Q: A glutamate stands out from a helix of water buffalo (Bubalus bubalis) interleukin-15, met by arginines from a designed nanobody. How does the rest of that binder sit?
The target is: NWQYVINDLKTIEHLIQSIHMDATLYTEGDAHPNCKVTAMQCFLLELRVILHESKNAAIYEIIENLTMLANSNLSSIENKTELGCKECEELEEKSIKEFLKSFVHIVKMFINTS
The starting nanobody is: EVQLVESGGGLVQPGGSLRLSCAASGFTSSIYFMGWFRQAPGQEREFVALIRVYGDLTDYEDSAKGRFTISRDNAKNTVYLQMNSLKPEDTGVYFCAAITRDGVTGSSQLYWGQGTQVTVSS

Predicted starting complex, target first:
Amino acid sequence: NWQYVINDLKTIEHLIQSIHMDATLYTEGDAHPNCKVTAMQCFLLELRVILHESKNAAIYEIIENLTMLANSNLSSIENKTELGCKECEELEEKSIKEFLKSFVHIVKMFINTS
Amino acid sequence: EVQLVESGGGLVQPGGSLRLSCAASGFTSSIYFMGWFRQAPGQEREFVALIRVYGDLTDYEDSAKGRFTISRDNAKNTVYLQMNSLKPEDTGVYFCAAITRDGVTGSSQLYWGQGTQVTVSS
Repeated sequence: NWQYVINDLKTIEHLIQSIHMDATLYTEGDAHPNCKVTAMQCFLLELRVILHESKNAAIYEIIENLTMLANSNLSSIENKTELGCKECEELEEKSIKEFLKSFVHIVKMFINTS
Repeated sequence: EVQLVESGGGLVQPGGSLRLSCAASGFTSSIYFMGWFRQAPGQEREFVALIRVYGDLTDYEDSAKGRFTISRDNAKNTVYLQMNSLKPEDTGVYFCAAITRDGVTGSSQLYWGQGTQVTVSS
């Protein structure tokens, strides 16, 4: 259920001010619907940067749970192969605040399958 | 009904101290963290301190380290924020926060109190 991922992301957004982090994060800002799985995988990979930089136990525990939930939802998608999508390292680097907002947007794309 | 009730705010001179309290009631999900955020006028709500309900883990934003101490009384389901050496920039509404986790999914939910005003001024 992708809504539980949103809940975890919103909690992280409130906690991010405890993160002293100069690094920027690879962020897909305008994922084409045909590349939403690729974008989600890139986002999940980049979460590991926040996990390694944070000394906050709440952020660590929430990121672990969020990753499990997202991977569980992705595992239900039969064909994950997407062609013509950017590699994660080709994405624009943005602040952690912008990264989290874009992550919420991608999750909403999965929720809105109309 | 879930409630977080803050008390202990007030007006204090620079260098003074305050002790905030927050009592939690009505929670059916497990509370994993409790803590404090503050909000100055025209600003976003900012993290101040957080304590893990299970264990002795605490976390503080940088300007609070060495001045503020978060603690918990498990018997009263209450958290405290001891604020020493207060500065004018500590002025704001202080909100109690609780982070719960769903027993099935582990997904977090953030709950807020109504806030208590702290004013540090001559």

A: All structures and binding outcomes here are computed, and none is measured. Numbering runs sequentially along each chain, not by an antibody scheme. That glutamate, target E61, forms salt bridges with binder R52 in CDR2 and R101 in CDR3, while F33 in CDR1 rests against it. Binder I99 covers target T11 and L15, and CDR3 residues 105 to 108 run along target Y4, D8, T11 and N65. Each mutant is built on the best design so far, called the template.

Q: Say we engineer I99R and G106Q into the binder. Gain, loss, or no real change?

A: A large predicted loss. In the template, I99 offers a nonpolar surface to target T11 and L15, and the G106 backbone hydrogen-bonds to target N65. The mutant has no reliable placement. Buried charge or crowding could be responsible.

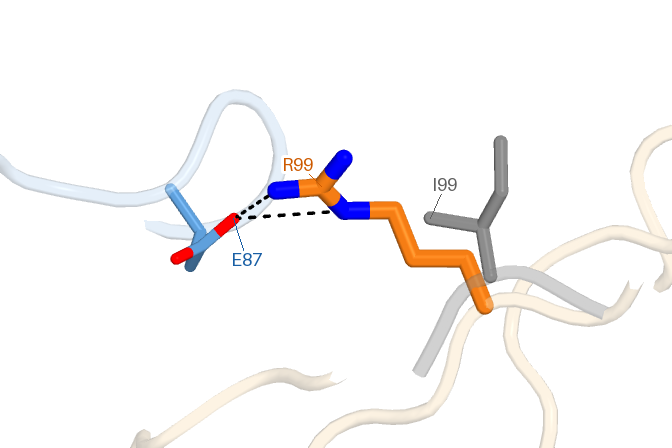
I99R near target E87, with the old binder overlaid on the new pose, the old side chain gray, the new one orange and target residues blue. In every panel, a dashed line is a polar contact in that particular model; the text follows the consensus of the predictions, so the two can differ.

Q: Is the T105S, L110I mutant an upgrade or a downgrade?

A: A predicted upgrade, and it becomes the template. Both conservative CDR3 edits keep their contacts: S105 with target Y4 and N65, I110 with target H14. Binder Y32 also settles against target E61, so a subtle adjustment of fit may be helping.

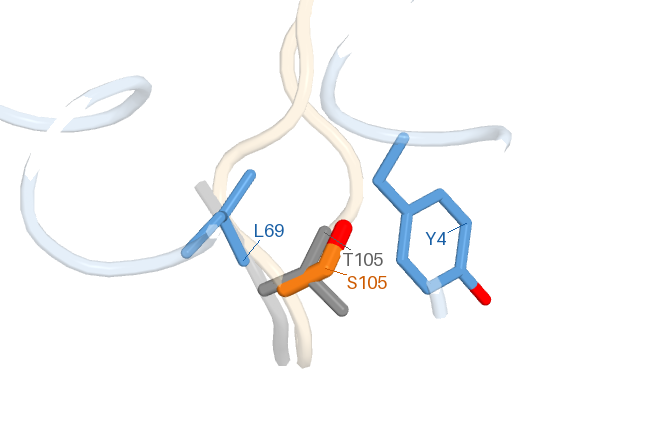
T105S beside target Y4 and L69.

Q: Where does R52N, T58I, T100S, Q109R land relative to the template?

A: Slightly below it, as modelled. The short, neutral N52 gives up the salt bridge to target E61, a plausible cost. Binder positions 58 and 100 make no lasting contact, and 109 only grazes target T11 either way. Binder S105 also loses its bond to target N65.

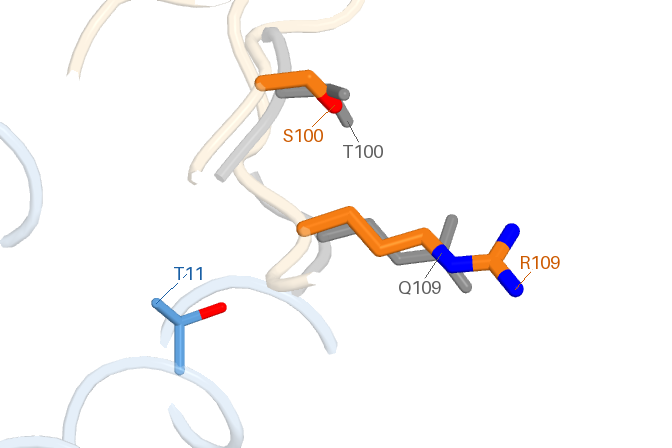
Q109R and T100S with target T11.

Q: True or false: F33M with I110Y changes binding very little.

A: False; predicted binding deteriorates sharply. The edits remove a CDR1 ring lying against target A57, A58 and E61, and enlarge the side chain facing target H14. The resulting pose is too uncertain to show which matters.

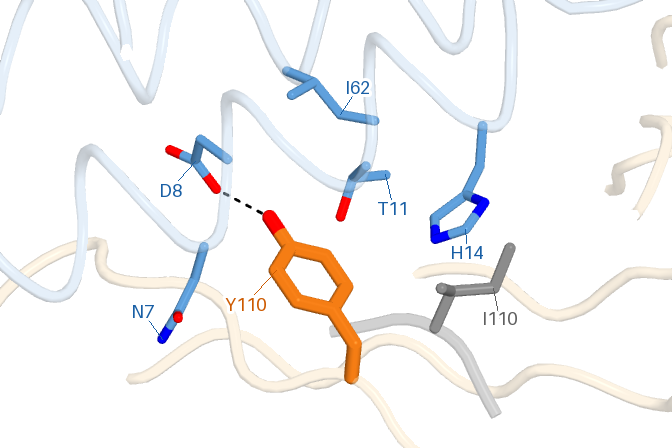
I110Y among target N7, D8, T11, H14 and I62.

Q: Should I prioritize Y32K, I99M, G106R when choosing binders to make?

A: No; expected binding falls steeply, with no dependable pose. Binder Y32 loses the ring that meets target E61, I99 loses its branched shape at target T11 and L15, and G106 acquires a long side chain by target N65. Any of these might disturb the fit.

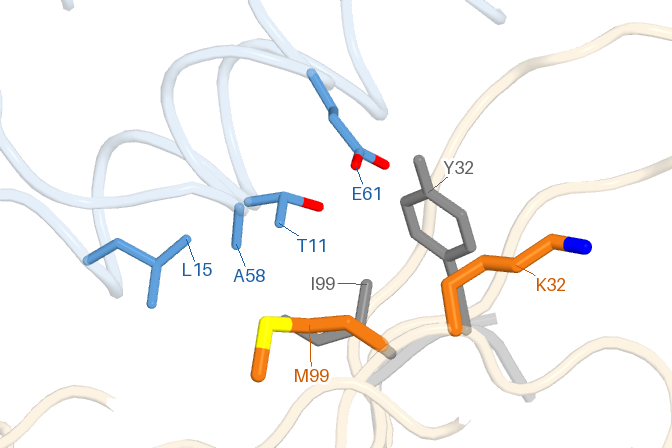
I99M and Y32K with target T11, L15, A58 and E61.

Q: Suppose Y32H, S108Y and I110L are present. Is this a poorer binder?

A: No, it is predicted to be about as good, and the template stays. Y108 trades serine's side-chain hydrogen bonds to target D8 and T11 for packing against D8, I62 and N65, while its backbone bonds to D8 and T11. H32 leaves target E61, and L110 still meets target H14. Gains and losses may cancel.

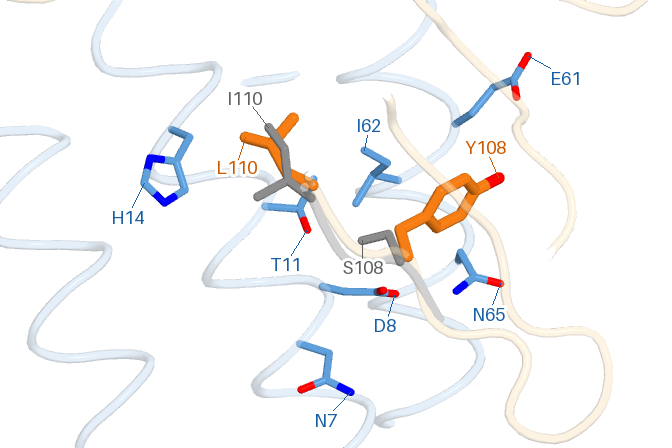
S108Y and I110L with target D8, T11, H14, I62 and N65.

Q: Say we introduce R52N, V53I and Q109R. Gain, loss, or no real change?

A: A predicted loss. The salt bridge from position 52 to target E61 disappears again, and binder L57 and D59 let go of target A57. Positions 53 and 109 still offer little or no contact. Losing R52 may loosen CDR2, although both R52N mutants also carry Q109R.

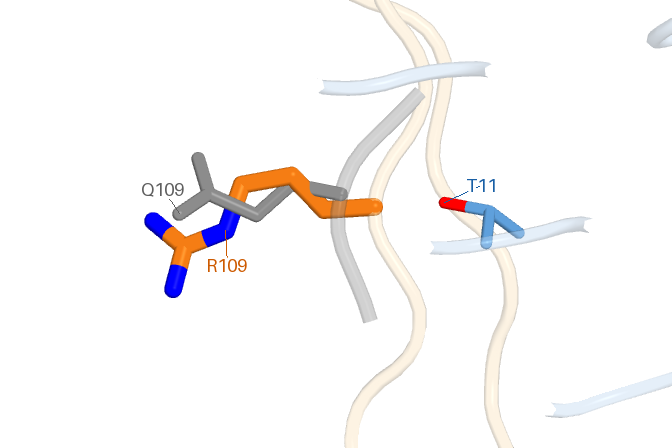
Q109R beside target T11.

Q: Is I99W, S107W, S108R an upgrade or a downgrade?

A: A severe downgrade in the prediction, with no trustworthy placement. The template's serines hydrogen-bond to target Y4, D8 and T11, and I99 nestles against target T11 and L15. So much added bulk probably cannot fit where CDR3 hugs the helix.

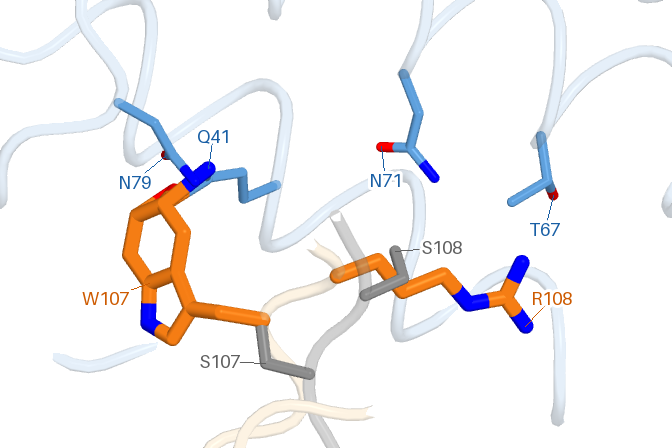
S108R and S107W near target Q41, T67, N71 and N79, with the old binder overlaid on the new pose.

Q: Where does Y32F, F33Y, Y54R land?

A: Above the template in predicted binding, so it takes over. F32 keeps a ring against target E61. Y33, with its added hydroxyl, hydrogen-bonds to target E61 and the backbone of A58. Position 54 in CDR2 has no stable contact before or after. The new bonds may help, but no edit is isolated.

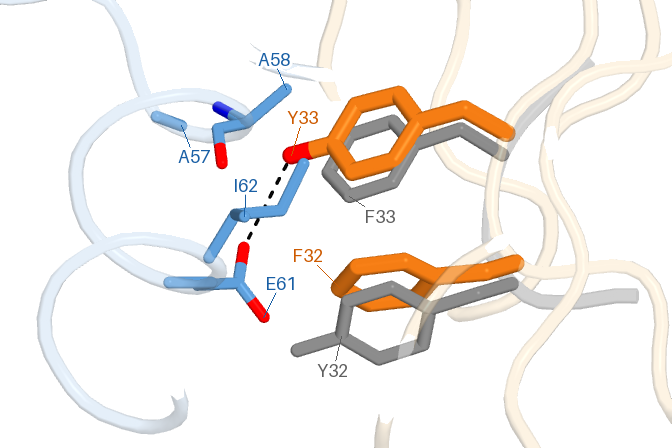
F33Y and Y32F with target A57, A58, E61 and I62.

Q: True or false: I99S, R101K, S105A and G106Q together change binding very little.

A: False; computed binding deteriorates greatly, and no clear pose emerges. These edits alter CDR3 where it meets target Y4, T11, L15, E61 and N65. Serine would supply little of isoleucine's nonpolar surface, one of several possible causes.

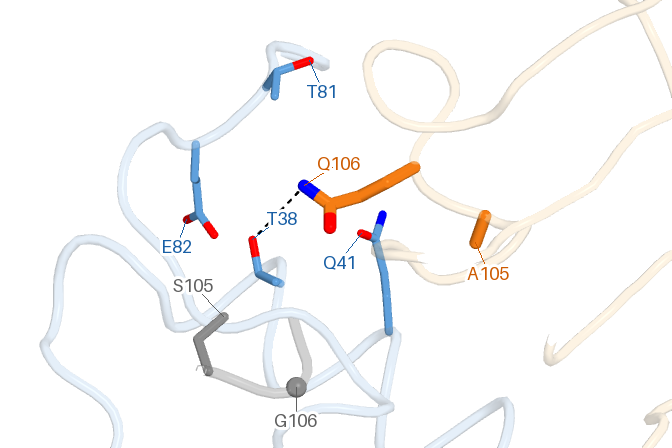
G106Q and S105A near target T38, Q41, T81 and E82, with the old binder overlaid on the new pose.

Q: Should I prioritize Y33F, M34R, L57D?

A: No particular reason; predicted binding is about unchanged, and the template stays. F33 lies against target A57 and A58 without tyrosine's hydrogen bonds, while binder R101 regains a salt bridge to target E61, perhaps compensating. Binder position 34 stays off the interface, and 57 still only brushes target A57.

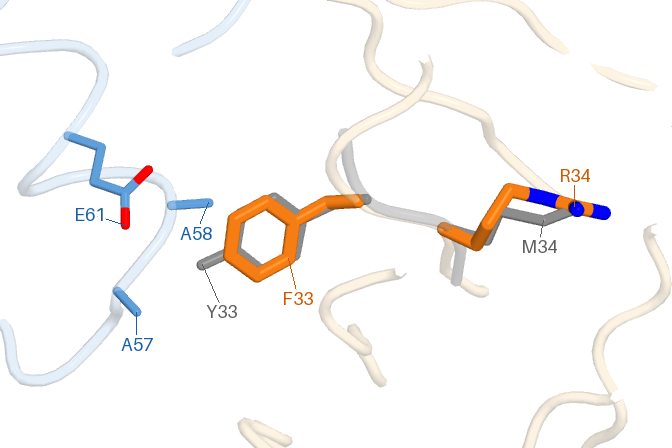
Y33F and M34R with target A57, A58 and E61.

Q: Suppose Y33F comes with D59E instead. Is the binder poorer?

A: No, about as good by prediction, and the edits are not kept. In CDR2, the longer E59 bonds to the backbone of target A57, whereas D59 leans on target N56. Once more the Y33 hydrogen bonds go and binder R101 pairs with target E61, suggesting the hydroxyl is dispensable.

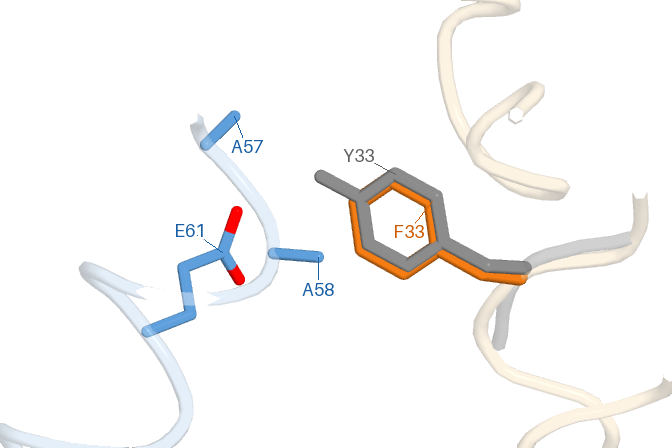
Y33F facing target A57, A58 and E61.

Q: Say we build in L57F, G106T, S107L and S108W. Gain, loss, or no real change?

A: A heavy predicted loss, leaving the pose unresolved. Binder L57 scarcely reaches target A57, whereas the small residues at 106 to 108 hydrogen-bond to target N65, Y4, D8 and T11. Enlarging that whole stretch seems the likelier problem.

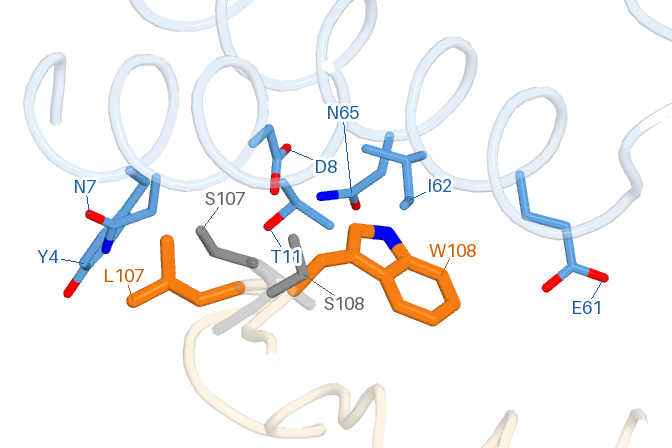
S108W and S107L with target Y4, D8, T11 and N65.

Q: Is F32Y with S107T an upgrade or a downgrade?

A: A modelled downgrade. Both residues keep their contacts and add hydrogen bonds, Y32 to target E61 and T107 to target D8, while binder Y33 loses its bond to target A58. The contacts do not readily explain the decline.

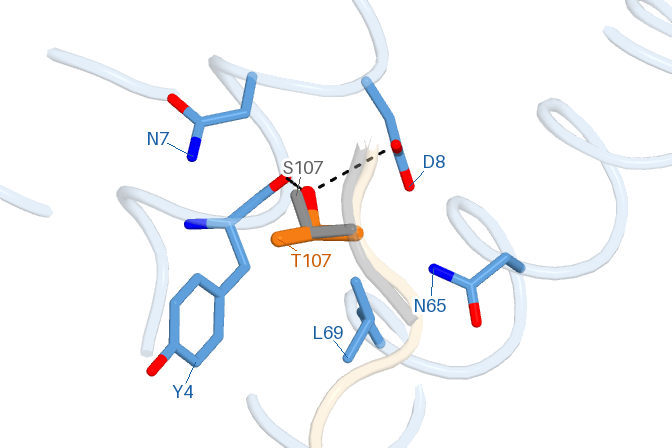
S107T among target Y4, N7, D8, N65 and L69.

Q: Where does D59N, I99V, R101Y, S105Y land?

A: Far below the template in predicted binding, with no credible pose. Binder position 59, beside target N56, loses its charge, and 99 shrinks over target T11 and L15. Tyrosines replace R101, which bonds to the backbone of target E61, and S105, which meets target Y4 and N65. The new rings may crowd CDR3, but the cause cannot be singled out.

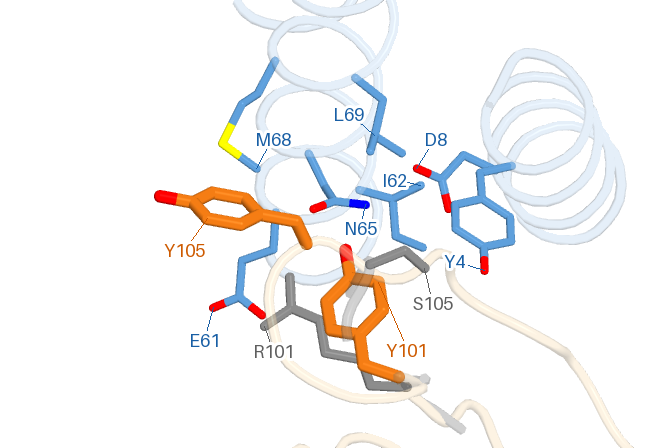
S105Y and R101Y with target Y4, E61, N65, M68 and L69.

Q: True or false: Y33F, D56P, L57D and T58I together leave binding essentially unchanged.

A: False, narrowly; predicted binding improves slightly, and this mutant becomes the template. F33 sheds tyrosine's hydrogen bonds, D57 now rests on target A57, binder R101 forms its salt bridge to target E61, and binder F32 and S108 meet target I62. P56 and I58, like their predecessors, make no persistent contact. Since Y33F and L57D bring no gain alongside M34R, proline might be stiffening CDR2 usefully here, but that is conjecture.

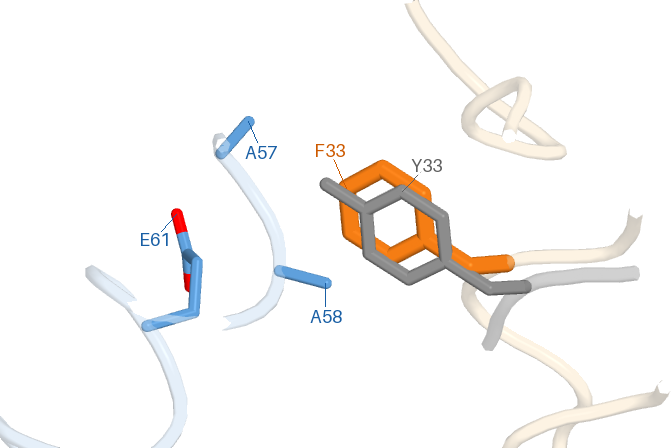
Y33F beside target A57, A58 and E61.

Q: Should I prioritize F32Y, R101I, G106L, S107Y?

A: No, deprioritize it; predicted binding falls. I101 still touches target E61 but gives up arginine's salt bridge and hydrogen bond. Y32 shifts from target I62 to E61, L106 adds packing against target N65, and Y107 lies against target Y4 and N7 without serine's hydrogen bond. Binder E44 also loses its salt bridge to target K97. The extra packing apparently does not repay the lost polar contacts.

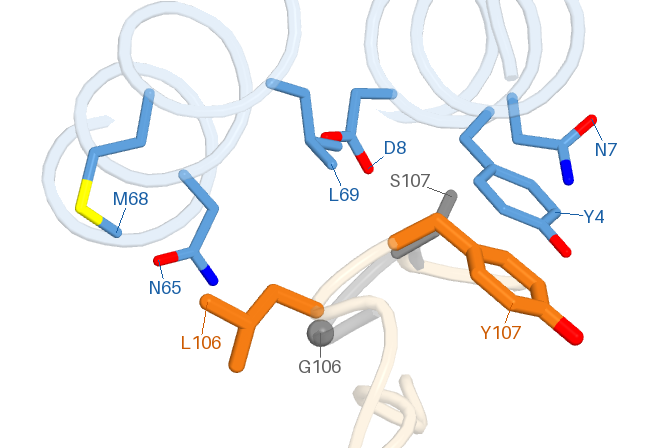
S107Y and G106L with target Y4, N7, D8 and N65.

Q: Suppose R101Y, S105M and G106Y are present. Is this a poorer binder?

A: Yes, a far poorer one by prediction. Y101 abandons target E61 for N65. M105 stays against target Y4 but loses its backbone bond to target N65, although Y106 keeps its own. Binder S107 no longer bonds to target Y4, and S108 stops packing against target T11 and I62, suggesting that the larger side chains displace the loop.

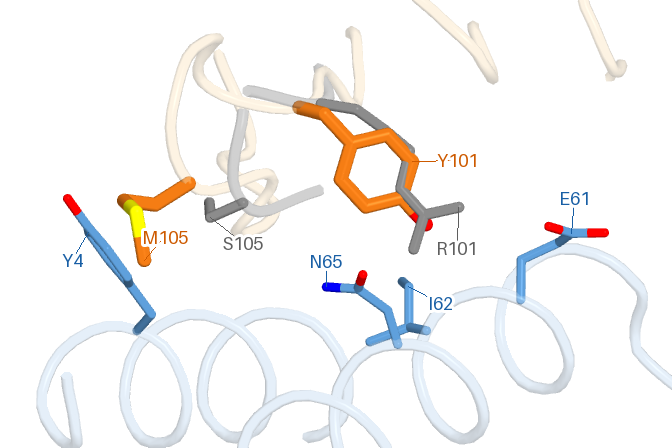
S105M and R101Y with target Y4, E61, I62 and N65.

Q: Which design comes out best overall?

A: The template that differs from the start by Y32F, Y54R, D56P, L57D, T58I, T105S and L110I. Its predicted binding is far better than the starting nanobody's, and its modelled interface is moderately confident.
Its sequence is: EVQLVESGGGLVQPGGSLRLSCAASGFTSSIFFMGWFRQAPGQEREFVALIRVRGPDIDYEDSAKGRFTISRDNAKNTVYLQMNSLKPEDTGVYFCAAITRDGVSGSSQIYWGQGTQVTVSS

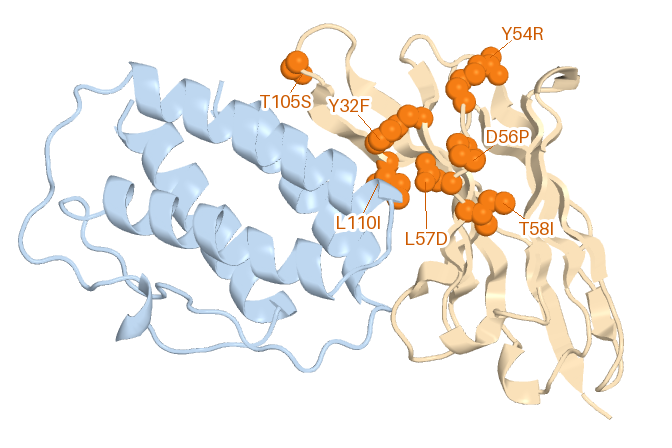
The final complex, with the target pale blue, the binder pale orange and side chains that differ from the start as orange spheres.

Q: What does this target want from a binder?

A: Every mutant combines edits, so preferences at single positions are inferences. Around target E61, the predictions favor arginines at binder 52 and 101 to pair with its charge, and aromatic rings at 32 and 33 to cover nearby target I62, A57 and A58. Either phenylalanine or tyrosine serves at 33. They also favor isoleucine at 99 against target T11 and L15, and isoleucine or leucine at 110 against target H14. The framework contributes too, with E44 pairing with target K97, E46 and F47 meeting target S18, and W112 resting on target H14.

Along binder 105 to 108, the predictions favor serine, glycine, serine, serine: small residues that let the loop hydrogen-bond to target Y4, D8, T11 and N65. Tyrosine at 108 is tolerated in one combination, and CDR2 positions 56 to 59 accept some variation. What the predictions argue against is adding several bulky residues to CDR3, or replacing binder R52, I99, R101, G106 or S107, since every mutant that does so falls below its template.